Mutating a minibinder against a SpoOB alpha-helical domain

The target was a SpoOB alpha-helical domain-containing protein from Bacillota.

Target sequence: MEKHEVCEEIVTLLKKQRHDFVNHLQVIHAMLQMGRGEKALLYIEELAKDPGLVSDAIKAYEEQCGCLHKG

Starting binder: GSEEEEEEELLRLRAAGLDAALIRFILIRLLRLFLRQNKEVIQEIFKHGPISEEIRRRIIEIAMEMVDEIVNVFGIVDPEFVEELREIVEEFFS

The predicted pose of the binder on its target:
């Protein structure tokens, strides 16, 4: 029971991460449409250096670890 | 327009051709970052056990839907590039 709830929670978190990356994709697309290829490259490089992308997801999960034991 | 304006437009068109390689590089890099972020989250949460085959398939499906979003947003029509993106996902989870 609890393992099934953890598995659903991870799927939900990964779908949220995909949604956030679709937003990044659309920002990059807009920059490239404006001919701002250098800005688009800097944008993705900053995302690659930002530990907060992973850290924020893990922190949200850890803050909810007690919620994984639903009665 | 003048001959100078036409030459400037031709130069802009050539620069746009160079941007296609940059676009492909950026899209592959974005996809790999997404996959790495997924992997790190999965590893932290499932430290002590393997992921079930059902959950593994759902995770791969989520990643393949990211490929679909990339293809749709950028209007990618090159089937070799679409296959390259899909292969990156498959290899990542192999």
């Amino acid at each position: 029971m609890e393992k099934h709830e953890v598995c659903e929670e991870i799927v939900t978190l990964l779908k949220k991460q995909r949604h956030d990356f679709v937003n990044h994709l659309q920002v990059i697309h807009a920059m490239l449409q404006m001919g701002r290829g250098e800005k688009a490259l800097l944008y993705i490089e900053e995302l690659a250096k930002d530990p907060g992308l992973v850290s924020d997801a893990i922190k949200a999960y850890e803050e909810q670890c007690g919620c994984l034991h639903k009665g | 327009g003048s001959e100078e304006e036409e030459e400037e437009e031709l130069l802009r068109l050539r620069a746009a051709g160079l941007d296609a390689a940059l676009i492909r590089f950026i899209l592959i890099r974005l996809l790999r970052l997404f996959l790495r972020q997924n992997k790190e989250v999965i590893q932290e949460i499932f430290k002590h056990g393997p992921i079930s085959e059902e959950i593994r398939r759902r995770i791969i499906e989520i990643a393949m839907e990211m490929v679909d979003e990339i293809v749709n947003v950028f209007g990618i029509v090159d089937p070799e590039f679409v296959e390259e993106l899909r292969e990156i996902v498959e290899e990542f989870f192999s």

All structures and effects on binding described here were computed rather than measured.

The first trial introduced I45Y, and the binder plausibly bound less well than the template, the best design so far, which was kept. In the binder's second helix, I45 had packed against target I10 and Y61. Tyrosine kept I10 but exchanged Y61 for L13, suggesting that a large, polar-tipped ring fitted this hydrophobic patch less well.

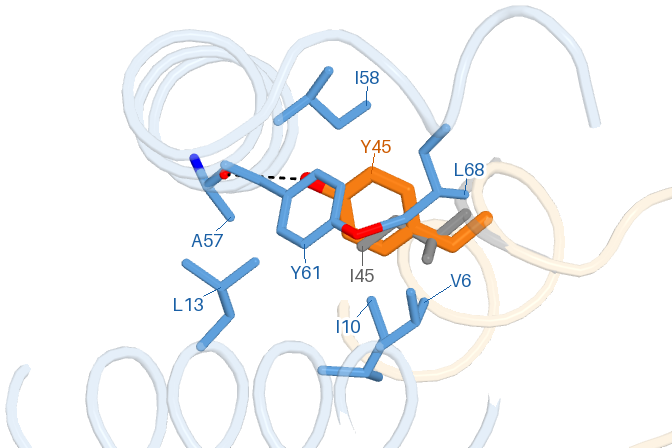
I45Y near target I10, L13 and Y61, with the old side chain gray, the new one orange and target residues blue. Here and below, any dashes link polar atoms that lie close in one sampled model; the text follows the consensus of the predictions, so the two can differ.

Under R36Y and E65S, predicted affinity moved downward. R36 had only grazed target A48, and tyrosine found no steady partner. In the third helix, serine replaced the salt bridge from E65 to target R18 with a hydrogen bond. Losing the charge pair may have mattered, though neither mutation was tested alone.

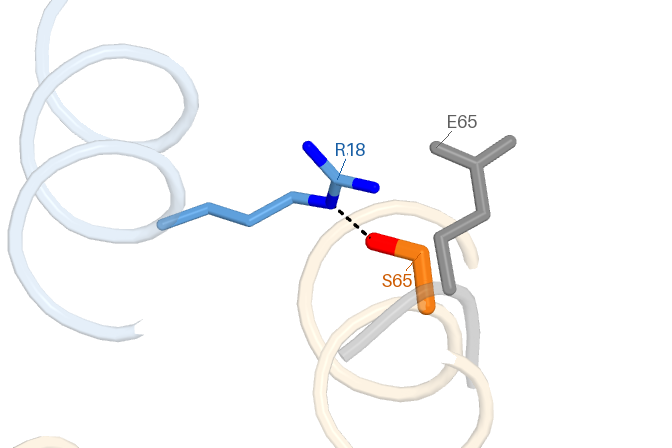
E65S beside target R18.

N38S, E65D and V73M together were judged neutral for predicted binding, and the template stood. Serine loosened the contact with target L14, aspartate preserved the salt bridge to R18, and methionine added Q26 and a backbone hydrogen bond to H29.

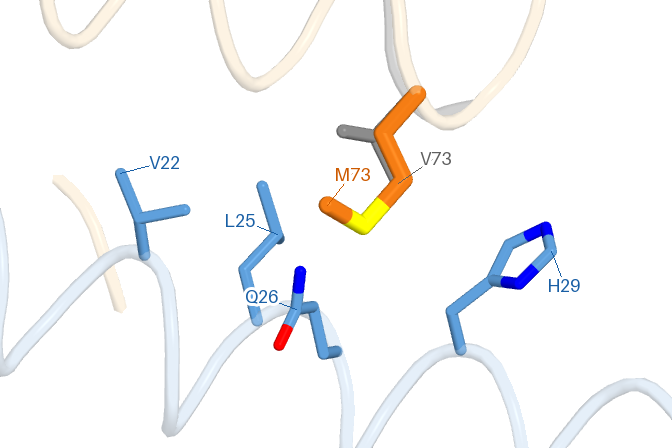
V73M near target L25, Q26 and H29.

With L30G and L33F, the binder fell far behind the template in the predictions. These second-helix leucines had covered a hydrophobic surface, L30 against target F21, L25, I28 and I44, and L33 against F21, L47 and A48. No reliable complex emerged. Glycine removes packing and destabilizes helices, while phenylalanine may have crowded the site.

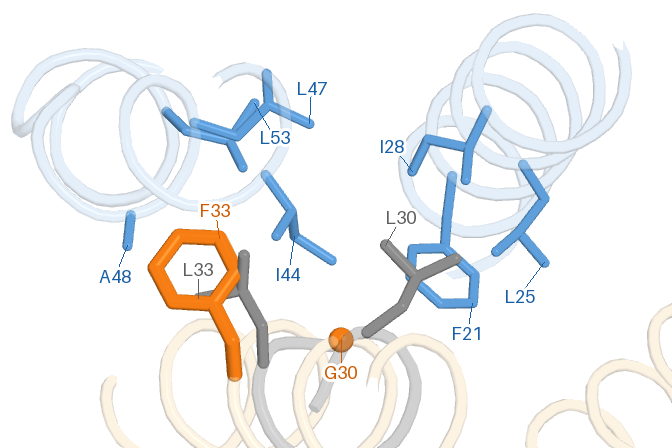
L30G and L33F among target F21, L25, I28, I44 and L47.

Bearing N38S alone, the binder was expected to bind with about the same strength, and the mutation was not kept. Asparagine had packed on target L14, whereas serine just brushed L14 and Q17. The lost packing apparently contributed little.

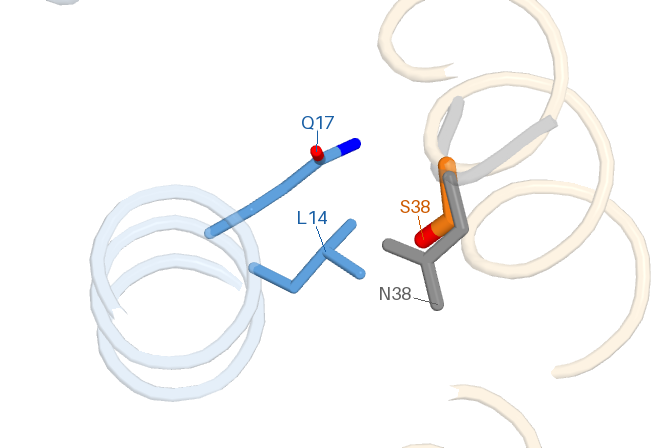
N38S beside target L14 and Q17.

The model suggested that L30Q, L33I and R58L greatly hindered recognition, leaving the binding mode uncertain. Glutamine brought a polar amide to the hydrophobic site of L30, isoleucine reshaped its neighbor, and leucine could not replace the salt bridge from third-helix R58 to target E8. Their separate effects were unresolved.

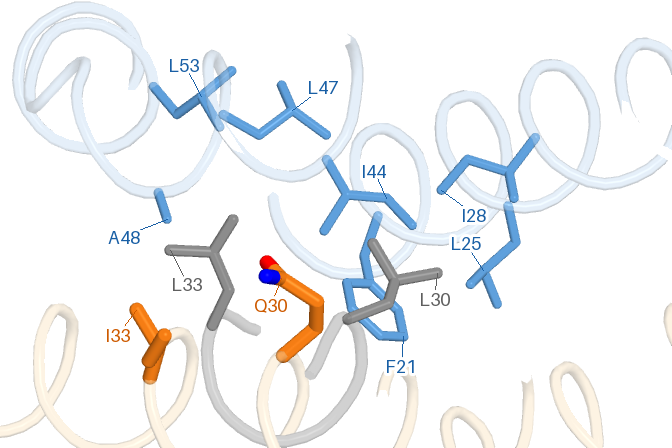
L30Q and L33I near target F21, L25, I44 and A48.

With E40F in place, the binder plausibly bound far worse. E40, in the second helix, had rested against target V54. Phenylalanine might seem a good partner for valine, yet no dependable pose was found, and that contact alone did not explain the loss.

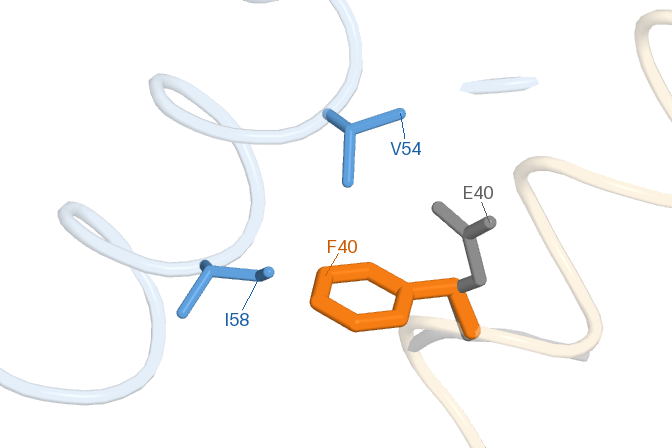
E40F near target V54 and I58.

Under F34I, computed affinity dropped sharply. This second-helix ring had packed against target R18 and F21, but isoleucine reached only F21, and binder L33 and Q37 lost their own contacts with F21. The broad ring probably supported packing across the whole patch.

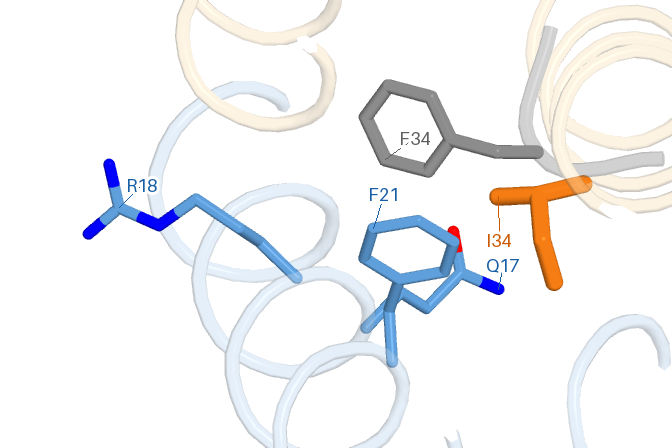
F34I near target Q17, R18 and F21.

For L27Q, E44K and F74Y, the prediction was strongly unfavorable. Position 27 had little target contact to lose. Lysine at 44 kept target I58 and removed a like-charge pairing with E62. At 74, in the third helix, tyrosine hydrogen-bonded to the backbone of target L25 but gave up I28 and L32. That lost packing was one possible cause.

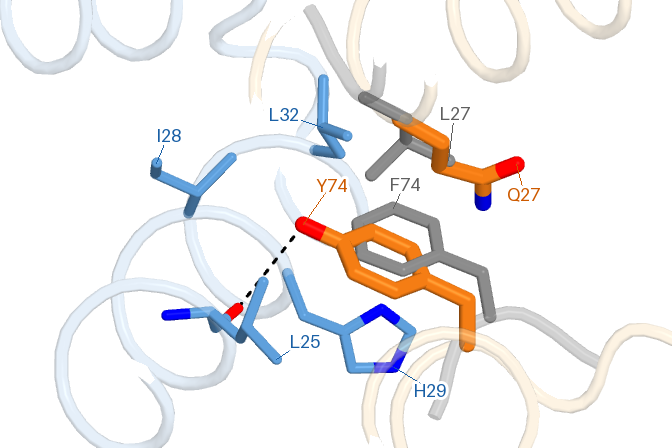
F74Y and L27Q near target L25, I28, H29 and L32.

With F46I, the binder outperformed the template in the predictions and replaced it. F46, in the loop after the second helix, had packed against target V6, C7 and I10, whereas isoleucine only skimmed V6. However, binder P50 gained a backbone-to-backbone hydrogen bond with V6, and binder I51 packed against the same residue. The smaller side chain may have let the loop settle closer.

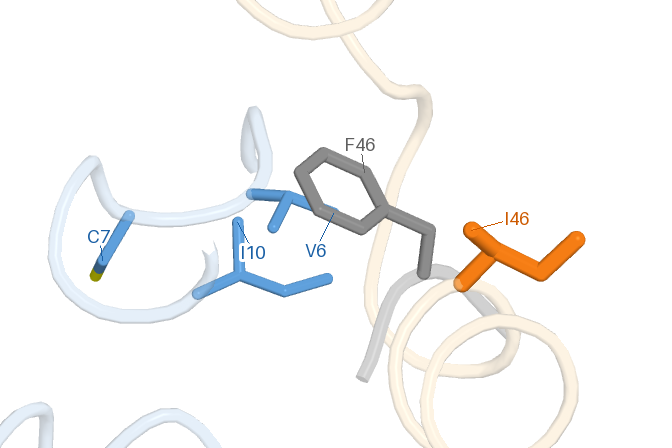
F46I near target V6, C7 and I10.

Bearing Q37E, I45W and M66I, the binder was predicted to bind far less strongly and had no convincing pose. The mutations placed a negative charge near target F21 and V54, a bulky ring near V6, I10 and Y61, and a branched side chain near R18 and F21. Any could have contributed, although tryptophan echoed the earlier setback with tyrosine at 45.

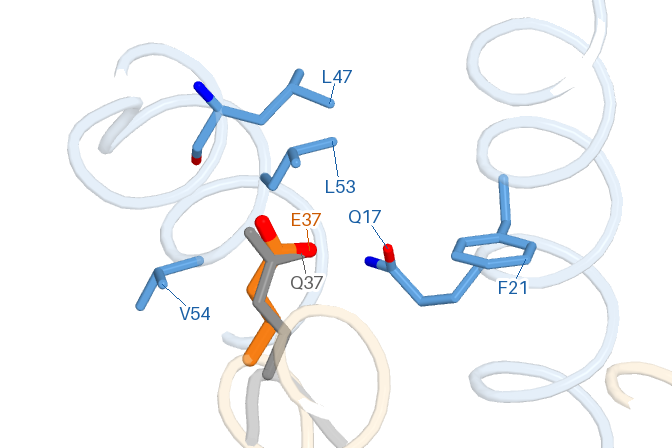
Q37E near target F21, L53 and V54.

The model suggested that I23K and H48A severely impaired recognition. Lysine in the second helix packed on target L32, which isoleucine had scarcely reached, while alanine in the loop lost faint contacts with H4, E62 and L68. The hydrogen bond from binder P50 to target V6 also vanished, perhaps reflecting a disturbed loop.

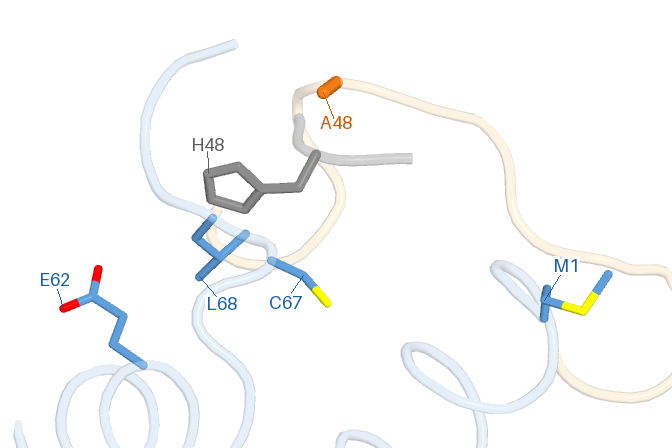
H48A near target E62, C67 and L68.

With K47L, the binder plausibly bound much worse. Neither side chain at this loop position touched the target steadily, so the effect was presumably indirect. Binder I45 lost target V6 and Y61, and binder Q37 lost V54, although I55 gained C7 and V11.

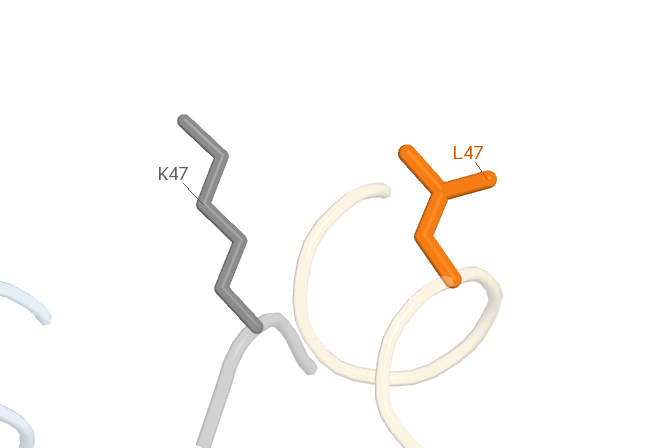
K47L, with the old binder laid onto the new pose and no target residue close enough to draw.

Under Q37R and E65D, predicted affinity rose, and both entered the template. Arginine, in the second helix, kept the packing on target F21 and hydrogen-bonded to the backbone of L47 and D50, while its own backbone bonded to Q17. Binder N38 also gained a bond to Q17, and D65 retained the salt bridge to R18. Arginine's long reach and hydrogen-bond donors offered a likely explanation, though Q37R was not tested alone.

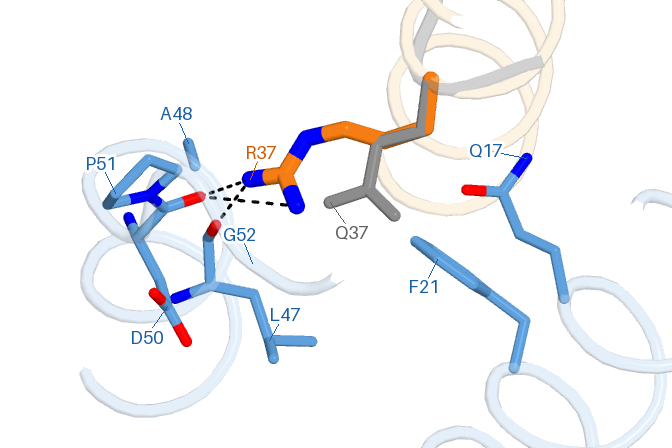
Q37R near target Q17, F21, L47 and D50.

L33I, I55L and M66F received a favorable prediction and were all carried forward. I33 kept target F21 and A48 but lost L47. In the third helix, position 55 moved from target E8 to C7 and I10, more natural partners for a hydrophobic side chain, and F66 added V22 to its packing on R18 and F21. The gain belonged to the combination, but it showed that the L33I of the sixth trial could be tolerated.

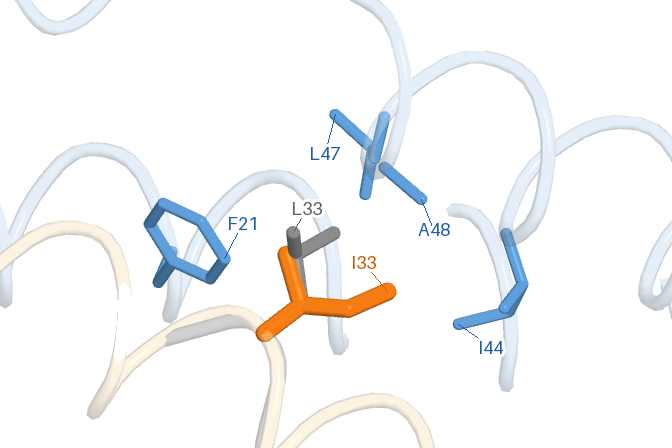
L33I near target F21, L47 and A48.

With E69D and V73M, the modelled binder performed like the template, which was retained. D69 formed a salt bridge with target R18 as binder D65 lost its own, apparently a simple exchange. Methionine again reached target Q26 without evident benefit.

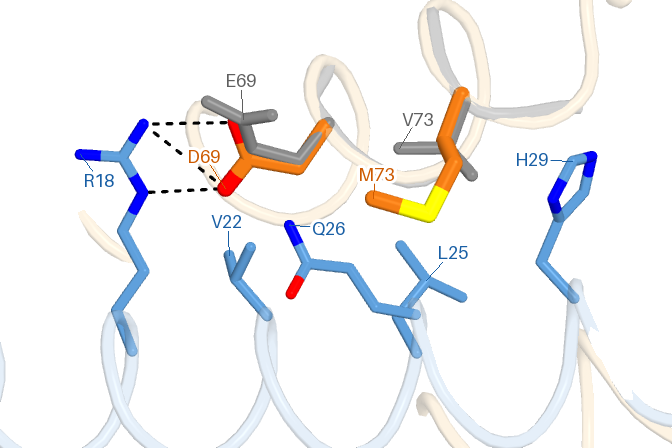
E69D and V73M near target R18, V22, Q26 and H29.

Bearing L30K, S52D and I62A, the binder was expected to bind far more weakly, and its placement was unreliable. Loop residue S52 had no steady target contact. Lysine brought a charge to the hydrophobic site at 30, and alanine removed the third-helix side chain that had packed on target V11, L14, K15 and R18. Either could have been costly.

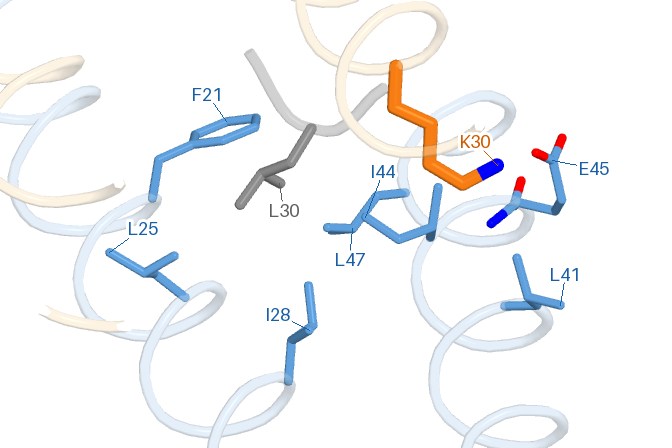
L30K near target F21, L25, I28 and I44, with the variant laid onto the earlier design's pose.

The model suggested that N38S, I51L and V73M scarcely affected recognition, and none was adopted. Serine kept the hydrogen bond to target Q17 but lost L14, loop position 51 had no lasting contact before or after, and methionine once more added Q26.

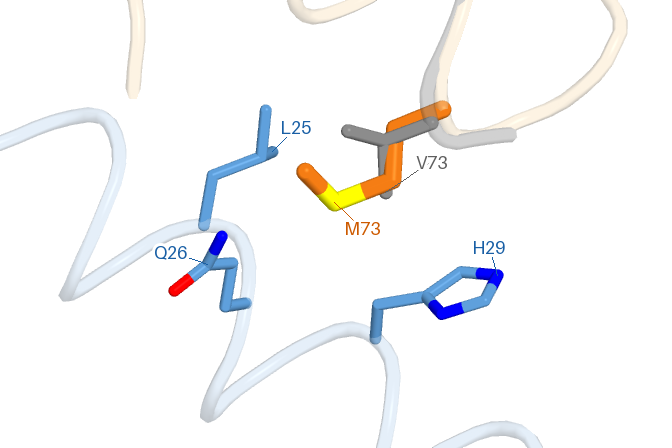
V73M near target L25, Q26 and H29.

With F25A, F34I and V41E, all in the second helix, the binder plausibly bound far worse than the template. Alanine lost target L41, isoleucine lost Q17 and R18, and glutamate traded L14 for a hydrogen bond to Q17. F34I had already been damaging alone, so the other mutations could not be judged.

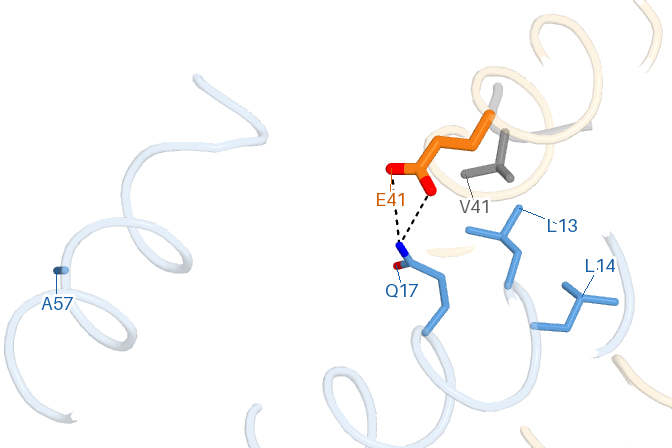
V41E near target L13, L14 and Q17.

The best design carried L33I, Q37R, F46I, I55L, E65D and M66F. It was predicted to bind far better than the starting binder, through a confidently modelled interface.

Final binder: GSEEEEEEELLRLRAAGLDAALIRFILIRLLRIFLRRNKEVIQEIIKHGPISEELRRRIIEIAMDFVDEIVNVFGIVDPEFVEELREIVEEFFS

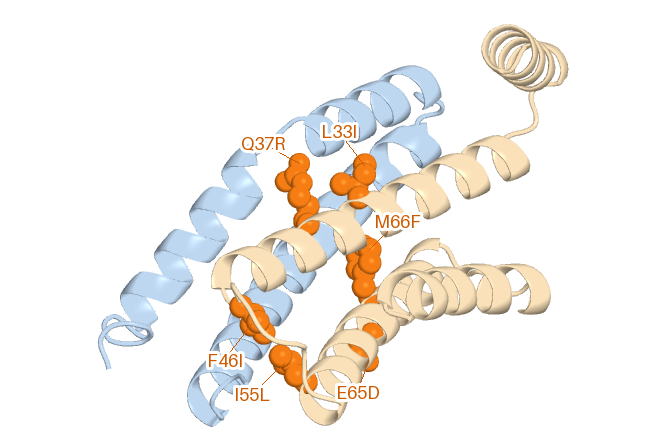
The final complex, with the target pale blue, the binder pale orange and side chains that differ from the start as orange spheres.

The predictions favored a hydrophobic face around target F21 and L25, built from leucine at binder position 30, an aliphatic residue at 33 and phenylalanine at 34, with phenylalanines at 66 and 74 in the best design. Near target V6 to L14, they favored aliphatic side chains, with isoleucine preferred to the aromatics tried at 45 and 46, supported by L55 and I62. The favored polar contacts came from binder R37 to the target backbone, an acidic residue at 65 or 69 to target R18, and binder R29 and R58 to target E45 and E8.

Positions 38 and 73 tolerated the changes tried. The predictions argued against F34I, E40F and K47L individually, and against glycine or polar residues at 30, although these were tested only alongside other mutations.